Substitutions in a minibinder against a Kocuria Ltp-like protein

The target is the putative host cell surface-exposed lipoprotein Ltp-like HTH region domain-containing protein from Kocuria.

Target sequence: MVANGANSNHDSNSGGNSQSSSSDGSGKSDDTPADYKAALKKGQSYAQTMNMSKQGIYNQLTSSVEQFTPEAAQYAIDHIDANWNENALKKAKDYQSQQNMSPEAVRTQLTSEIEGFTPEEADYAIQHLNG

Starting binder sequence: EEKILEKVIEYDIEFLENFEEEEDDDDDEDELIVDFFRFLIDQYKKVKNANPSKRRAILNRILIDLSKLFKLVRKRERRRRRR

Predicted starting complex, target first:
């Protein structure tokens, strides 16, 4: 049982939420490791071909099947050129049209662990699905 | 029902693995498809005795993604026929 006492607020000191993952500052010489490039290539295809979520792609790449390192998979999802909201919408349309899911069933499916869309991406999809 | 779908998925994976044995430069898409579905099958195996709603979510996704796979196979077959 987790005690959520008032004193366990670790966020009270956060002056900056500068956890931006774009701080690598050195992209002039293309020294990116080959496995990072391979992860990005596969991740880009997954995003575009299978309309996967960012988390779903990360899980796929780091799985025992593909065995990319967390670092390579993270590089991939940070550099994939995709509209994640649109991917969620495309998946939602598939579930609605092919499996006749209600909007709430679609939202639950999109945010499931196997799909991995964020609640915000699912909300976007449901909003644009129902019009 | 679920047992039938599991057998269909195993059959499709076995088919895709034999399909990948062709070592051409065009095999990148075949390898991607095989890796993609192997992951889904592994996830299904890990949760098939667990929460029914997690298992259903995986099966739902497999069905959607199988539809996309068939479109990819048909697209490749149409290219082959043109030649």
């Amino acid at each position: 049982m987790v005690a959520n006492g008032a004193n366990s607020n670790h966020d009270s000191n956060s002056g900056g939420n500068s956890q931006s993952s774009s701080s690598d500052g050195s992209g002039k010489s293309d020294d990116t490791p080959a496995d990072y490039k391979a992860a990005l290539k596969k991740g880009q295809s997954y995003a575009q071909t299978m309309n996967m979520s960012k988390q779903g792609i990360y899980n796929q790449l780091t799985s025992s099947v593909e065995q990319f390192t967390p670092e390579a998979a993270q590089y991939a999802i940070d550099h994939i050129d995709a509209n994640w909201n649109e991917n969620a919408l495309k998946k939602a349309k598939d579930y609605q049209s092919q499996q006749n899911m209600s909007p709430e069933a679609v939202r639950t499916q999109l945010t499931s662990e196997i799909e991995g869309f964020t609640p915000e991406e699912a909300d976007y999809a449901i909003q644009h699905l129902n019009g | 029902e679920e047992k039938i779908l599991e057998k269909v998925i195993e059959y499709d994976i076995e088919f895709l693995e034999n399909f990948e044995e062709e070592e051409d430069d065009d095999d990148d898409e075949d390898e991607l498809i095989v890796d993609f579905f192997r992951f889904l099958i592994d996830q299904y195996k890990k949760v098939k005795n667990a929460n029914p709603s997690k298992r259903r979510a995986i099966l739902n996704r497999i069905l959607i993604d199988l539809s996309k796979l068939f479109k990819l196979v048909r697209k490749r077959e149409r290219r082959r026929r043109r030649r």

Every structure and effect reported here rests on a computational prediction of the interface, not on measurement.

Problem 1. What does p.Leu63Ile, in binder helix 3, do to the starting design?

Solution. It makes no appreciable difference in silico. Either isomer only grazes target Gln99, so side-chain branching probably matters little here. The starting sequence remains the working design.

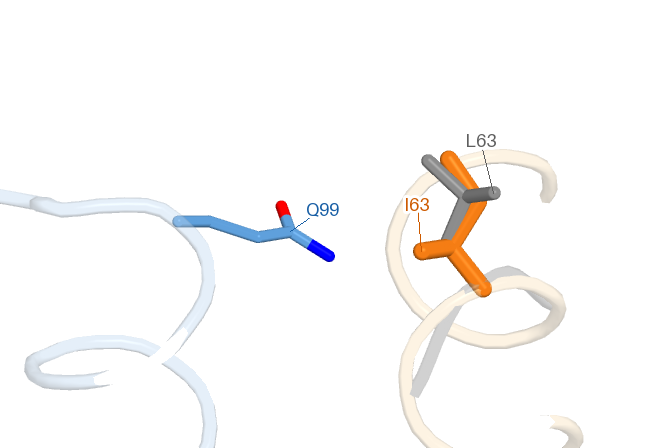
The p.Leu63Ile substitution beside target Gln99, with the old side chain gray, the new one orange and the target blue. In every panel, a dashed line is a polar contact in that particular model; the discussion ignores those that don't recur across predictions.

Problem 2. How does p.Asn60Arg, also in helix 3, fare?

Solution. It performs on a par with the working design and is set aside. Arginine keeps the backbone hydrogen bond to target Gln99 and the packing against Gln99 and Met101, but trades a hydrogen bond to target Gln109 for packing. Around target Ile114, binder Ala57 gains contact while Leu40 and Gln43 lose it.

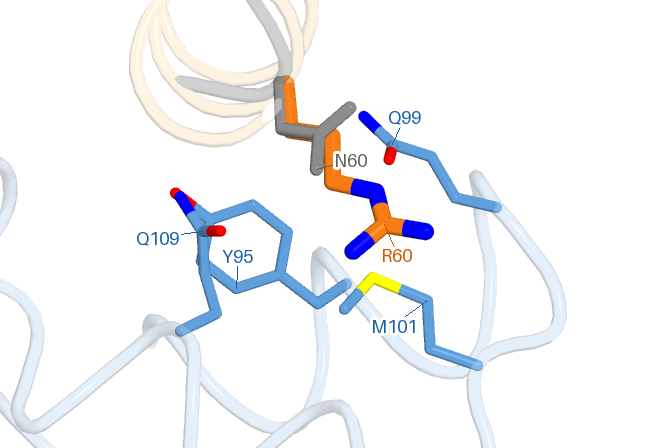
The p.Asn60Arg substitution with target Tyr95, Gln99, Met101 and Gln109.

Problem 3. What follows from p.Asp42Asn/p.Arg61Glu/p.Ile64Lys/p.Asp65Leu, spanning helices 2 and 3?

Solution. The design underperforms severely in silico and is dropped. No reliable pose is predicted, so only the old contacts offer clues. Binder Arg61 lies against target Ile114 and Glu115, where glutamate might be repelled. Binder Ile64 rests on target Tyr95 and its neighbors, where lysine may fit poorly, and leucine cannot reproduce binder Asp65's salt bridge to target Lys91.

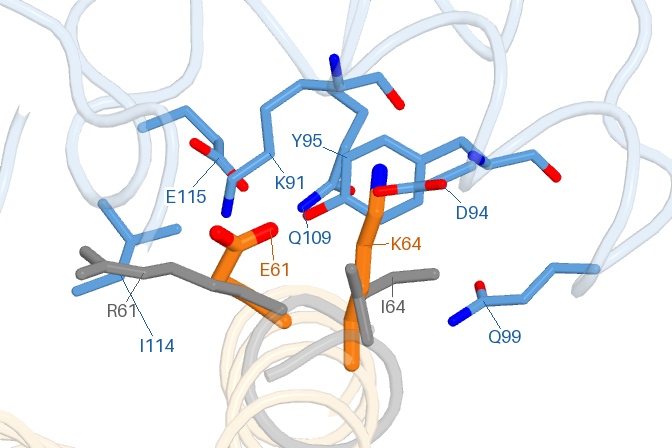
The p.Arg61Glu/p.Ile64Lys substitutions laid onto the earlier pose, near target Lys91, Tyr95, Ile114 and Glu115.

Problem 4. How does p.Leu32Val/p.Asp42Leu/p.Ala57Phe/p.Lys68Leu, across the same helices, compare?

Solution. It comes out about level, leaving the working design unchanged. Binder Phe57 adds packing against target Thr108, Gln109 and Ser112, and binder Leu42 meets target Val65. However, binder Val32 no longer reaches target Ser45, and binder Leu68 lacks lysine's hydrogen bond to target Asn51. Gains and losses may cancel.

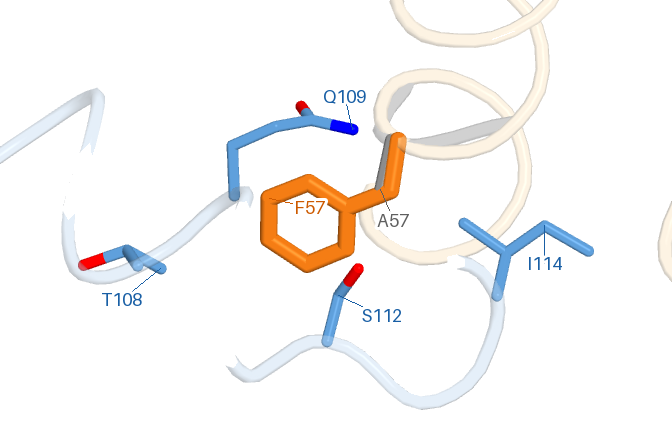
The p.Ala57Phe substitution with target Thr108, Gln109, Ser112 and Ile114.

Problem 5. What is the effect of p.Leu32Phe/p.Phe36Gln/p.Asp65Ser/p.Leu72Thr, two in each of these helices?

Solution. Predicted performance hardly moves, and the design is not kept. Binder Gln36 retains only Met50 of the target's Tyr46, Met50 and Met52 patch, while binder Phe32 spreads onto target Thr49 and Met50, perhaps compensating. Binder Ser65 gives up the salt bridge to target Lys91, suggesting that this pairing is dispensable.

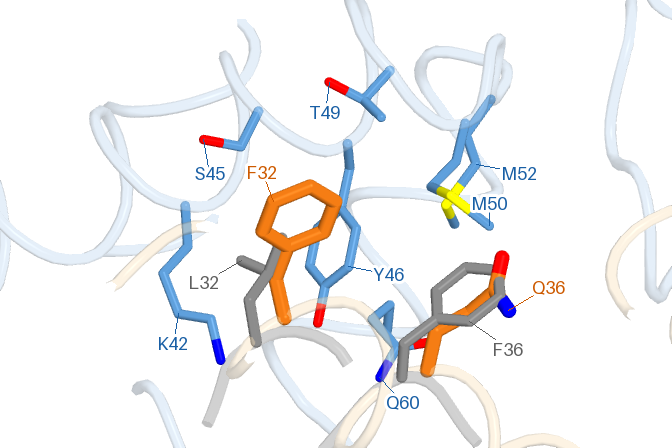
The p.Leu32Phe/p.Phe36Gln substitutions near target Tyr46, Thr49, Met50 and Met52.

Problem 6. Where does p.Asp35Leu/p.Phe36Leu/p.Phe39Tyr/p.Asp65Val, mostly in helix 2, leave the binder?

Solution. It underperforms the working design in silico and is discarded. Binder positions 35 and 65 lose their salt bridges to target Lys42 and Lys91. The pose shifts, bringing binder Tyr39 onto the patch that Phe36 had covered. Binder Asp35 may help hold the helix in register, although its contribution is not isolated.

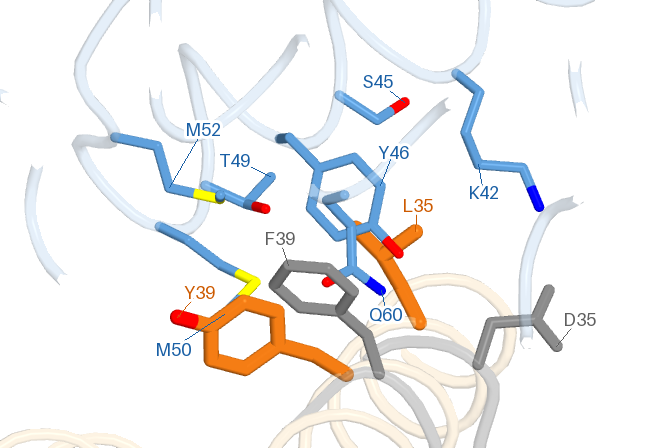
The p.Asp35Leu/p.Phe39Tyr substitutions near target Lys42, Tyr46, Met50 and Gln60, with the old binder laid onto the new pose.

Problem 7. What happens with p.Phe36Arg alone, in helix 2?

Solution. This design outperforms the start in silico and becomes the working design. Arginine leaves target Met50 but still lies against Tyr46 and Met52, and it adds a hydrogen bond to target Gln60. Its aliphatic stem plausibly stands in for the ring while its tip reaches a polar partner. Elsewhere, binder Ser67 gains a hydrogen bond to target Gln98, and binder Lys54 and Ala57 replace Leu40 and Gln43 against target Ile114.

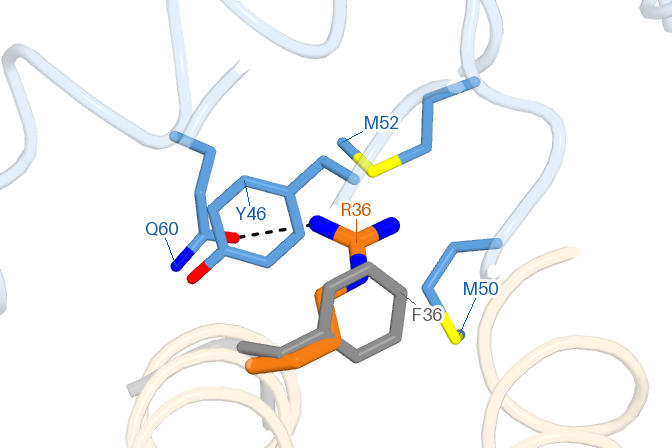
The p.Phe36Arg substitution with target Tyr46, Met50, Met52 and Gln60.

Problem 8. How does p.Arg61Phe, in helix 3, affect the working design?

Solution. The result is essentially a tie, so arginine stays. The ring covers target Ile114 and Glu115 as arginine does, without the hydrogen bond to the Ile114 backbone. Packing therefore seems more important here than that bond.

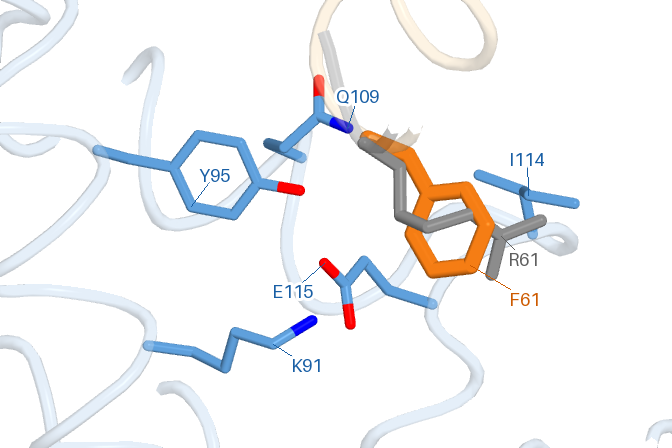
The p.Arg61Phe substitution near target Lys91, Ile114 and Glu115.

Problem 9. What comes of p.Asp28Thr/p.Ala57Ser/p.Leu69Lys/p.Leu72Met, in helices 2 and 3?

Solution. It underperforms by a wide margin in silico and is rejected. Binder Thr28 loses aspartate's salt bridge to target Lys41, and binder Lys69 loses leucine's hold on target Met50. Binder positions 54, 57 and 61 all come away from target Ile114. Loosening both hydrophobic sites along with a charge pair could explain the drop.

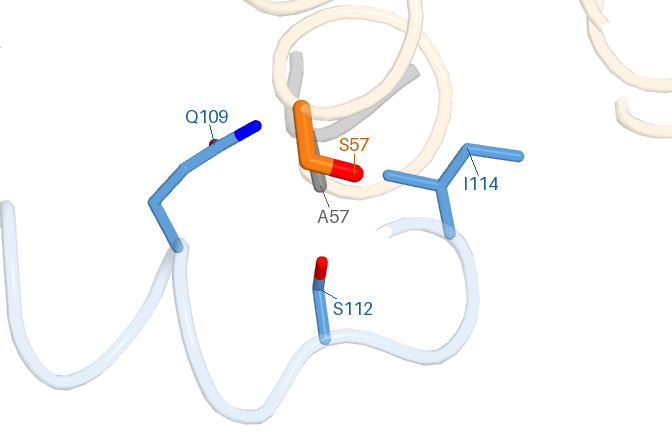
The p.Ala57Ser substitution with target Gln109, Ser112 and Ile114.

Problem 10. What does the charge reversal p.Arg38Glu do in helix 2?

Solution. Little changes in silico, and it is not adopted. Both side chains lean on target Val65, presumably through their methylene groups, which would make the charge incidental.

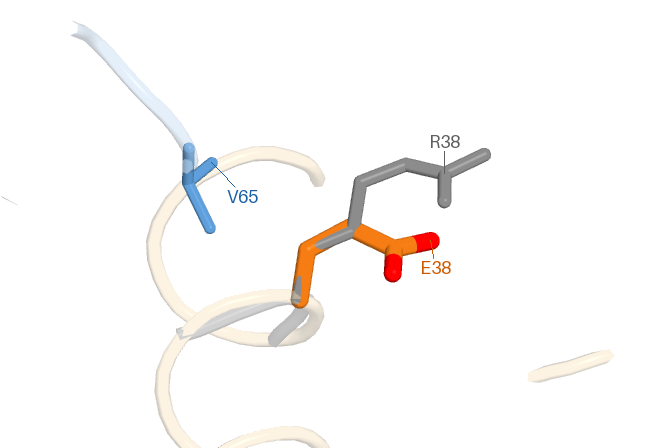
The p.Arg38Glu substitution beside target Val65.

Problem 11. How does p.Lys71Arg, in helix 3, perform?

Solution. It roughly matches the working design, which is retained. Lysine only brushes target Gln98 and arginine finds no lasting partner, as expected at the interface's edge.

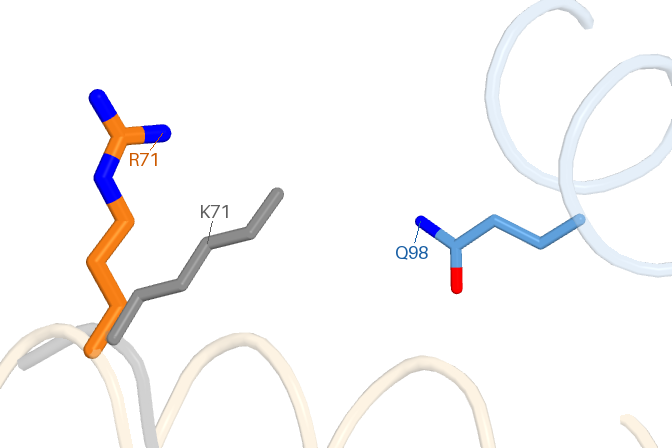
The p.Lys71Arg substitution beside target Gln98.

Problem 12. What about p.Ser67Gln, one helical turn earlier?

Solution. The predicted effect is negligible, and serine stays. The longer glutamine loses the hydrogen bond to target Gln98, which suggests that this bond contributes little by itself.

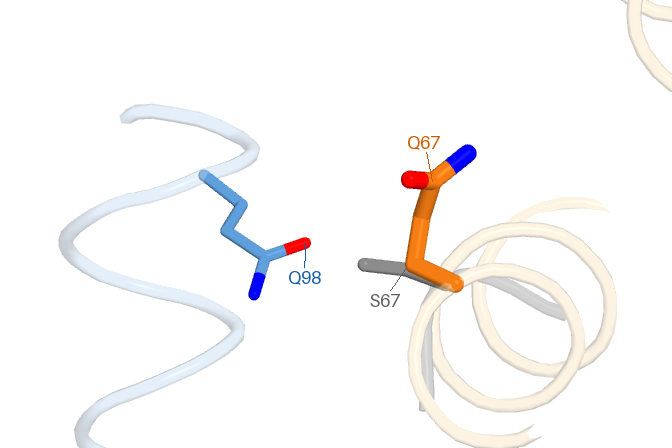
The p.Ser67Gln substitution beside target Gln98.

Problem 13. How does p.Phe39Tyr/p.Asn60Arg/p.Arg61Phe/p.Asp65Ser, mostly in helix 3, fare?

Solution. In silico it outperforms the working design, and all four substitutions are carried forward. Binder Arg60 gains a further hydrogen bond to target Gln99 and packing against Met101, though it loses the bond to target Gln109. Binder Phe61 covers target Ile114 and Glu115, binder Tyr39 stays against target Gln60 and Ser63, and binder Ser65 leaves the interface. The substitutions at 60 and 61 were each neutral alone in earlier backgrounds, so the gain may depend on the combination; none can be credited individually.

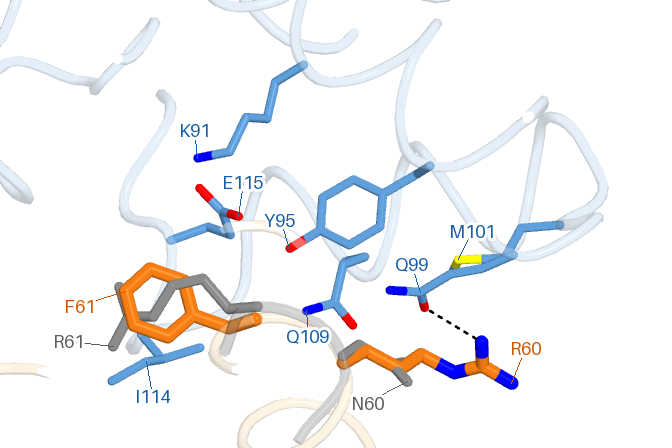
The p.Asn60Arg/p.Arg61Phe substitutions near target Gln99, Met101, Gln109, Ile114 and Glu115.

Problem 14. What results from p.Tyr39Ser/p.Asp42Ile/p.Ser67Gln/p.Leu72Trp, in helices 2 and 3?

Solution. The design greatly underperforms in silico and is abandoned. Binder Ser39 hydrogen-bonds to target Gln60 and touches Val65, but the ring's packing on target Gln60 and Ser63 disappears. Binder Ile42 and Gln67 lose hydrogen bonds to target Ser64 and Gln98, respectively, and binder Trp72 fails to keep leucine's contact with target Met50. Since p.Ser67Gln was neutral alone, the other three are likelier causes.

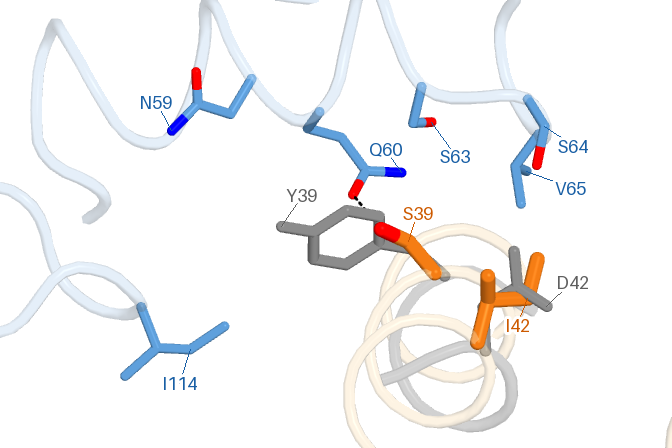
The p.Tyr39Ser/p.Asp42Ile substitutions near target Gln60, Ser63, Ser64 and Val65.

Problem 15. How does p.Ile33Leu/p.Tyr39Arg/p.Ala57Tyr/p.Ser67Ile, again across both helices, compare?

Solution. It underperforms in silico, so the working design stands. Binder Arg39 keeps tyrosine's partners and bonds to the backbone of target Asn59, while binder Tyr57 adds packing on target Thr108, Gln109 and Ser112. Hydrogen bonds to target Ser64 and Gln98 are lost. These mixed changes do not clearly explain the decline.

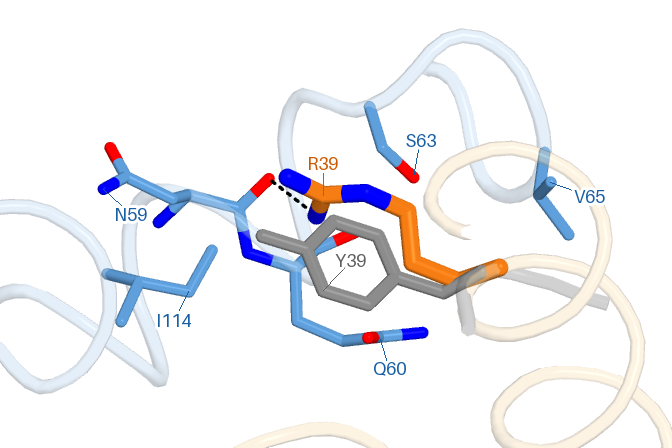
The p.Tyr39Arg substitution near target Asn59, Gln60 and Ser63.

Problem 16. What is the effect of p.Glu29Leu, in helix 2?

Solution. The two designs perform alike, and glutamate is kept. Neither side chain engages the target consistently, so the added hydrophobicity apparently goes unused.

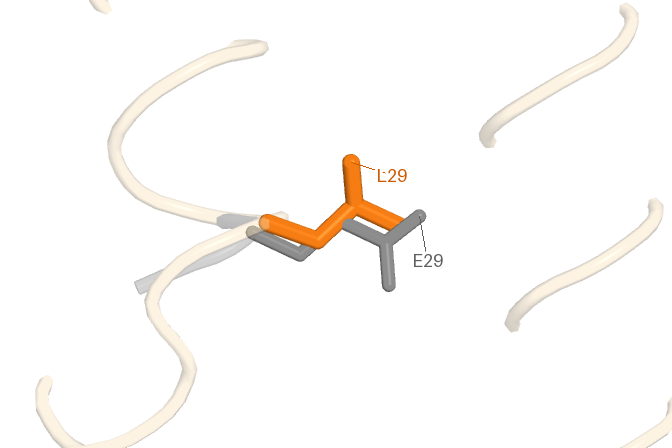
The p.Glu29Leu substitution, with no target residue near enough to draw.

Problem 17. What does p.Leu32Ala/p.Ile33Thr/p.Arg60Asp/p.Leu63Ile do across helices 2 and 3?

Solution. This combination underperforms in silico and is not kept. Binder Ala32 holds target Tyr46 but loses Ser45 and Met50. Binder Asp60 retains only target Met101, giving up the hydrogen bonds to Gln99 and the contact with Gln109. With p.Leu63Ile neutral alone and binder position 33 peripheral, shorter reach at 32 and 60 is a plausible cause.

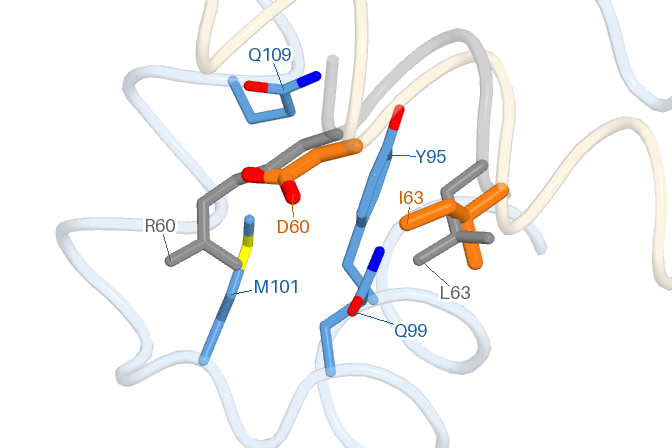
The p.Arg60Asp/p.Leu63Ile substitutions with target Tyr95, Gln99, Met101 and Gln109.

The best design overall comes from Problem 13 and carries p.Phe36Arg/p.Phe39Tyr/p.Asn60Arg/p.Arg61Phe/p.Asp65Ser. It far outperforms the start in silico, with a confidently predicted interface.

Final sequence: EEKILEKVIEYDIEFLENFEEEEDDDDDEDELIVDRFRYLIDQYKKVKNANPSKRRAILRFILISLSKLFKLVRKRERRRRRR

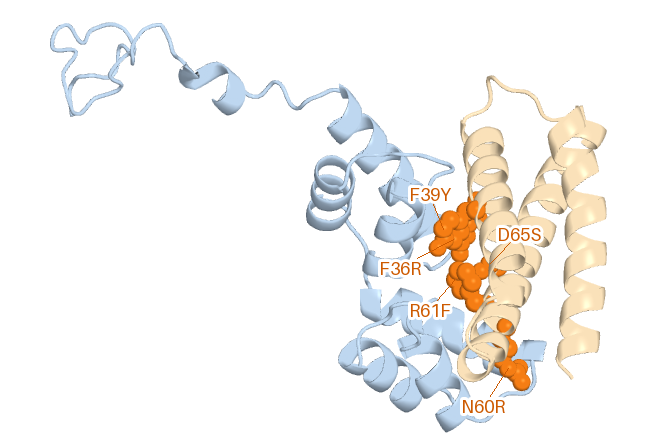
The final complex, with the target pale blue, the binder pale orange and side chains that differ from the start as orange spheres.

On binder helix 2, the predictions favor arginine at 36, which covers target Tyr46, Met50 and Met52 while hydrogen-bonding to Gln60; this is the only substitution that helps alone. Combined substitutions suggest, less directly, a hydrophobic residue larger than alanine at 32, an aromatic ring at 39, and aspartates at 28, 35 and 42 facing target Lys41, Lys42 and Ser64.

On helix 3, the predictions favor arginine at 60 against target Gln99, together with phenylalanine at 61 over target Ile114 and serine at 65. They also support keeping hydrophobic side chains at 64, against target Tyr95, and at 69, against target Met50. Binder positions 29, 38, 63, 67 and 71 tolerate the single substitutions tried. The predictions disfavor combinations that remove the helix 2 salt bridges, replace the ring at 39, put acids at 60 or 61, or put lysine at 64 or 69.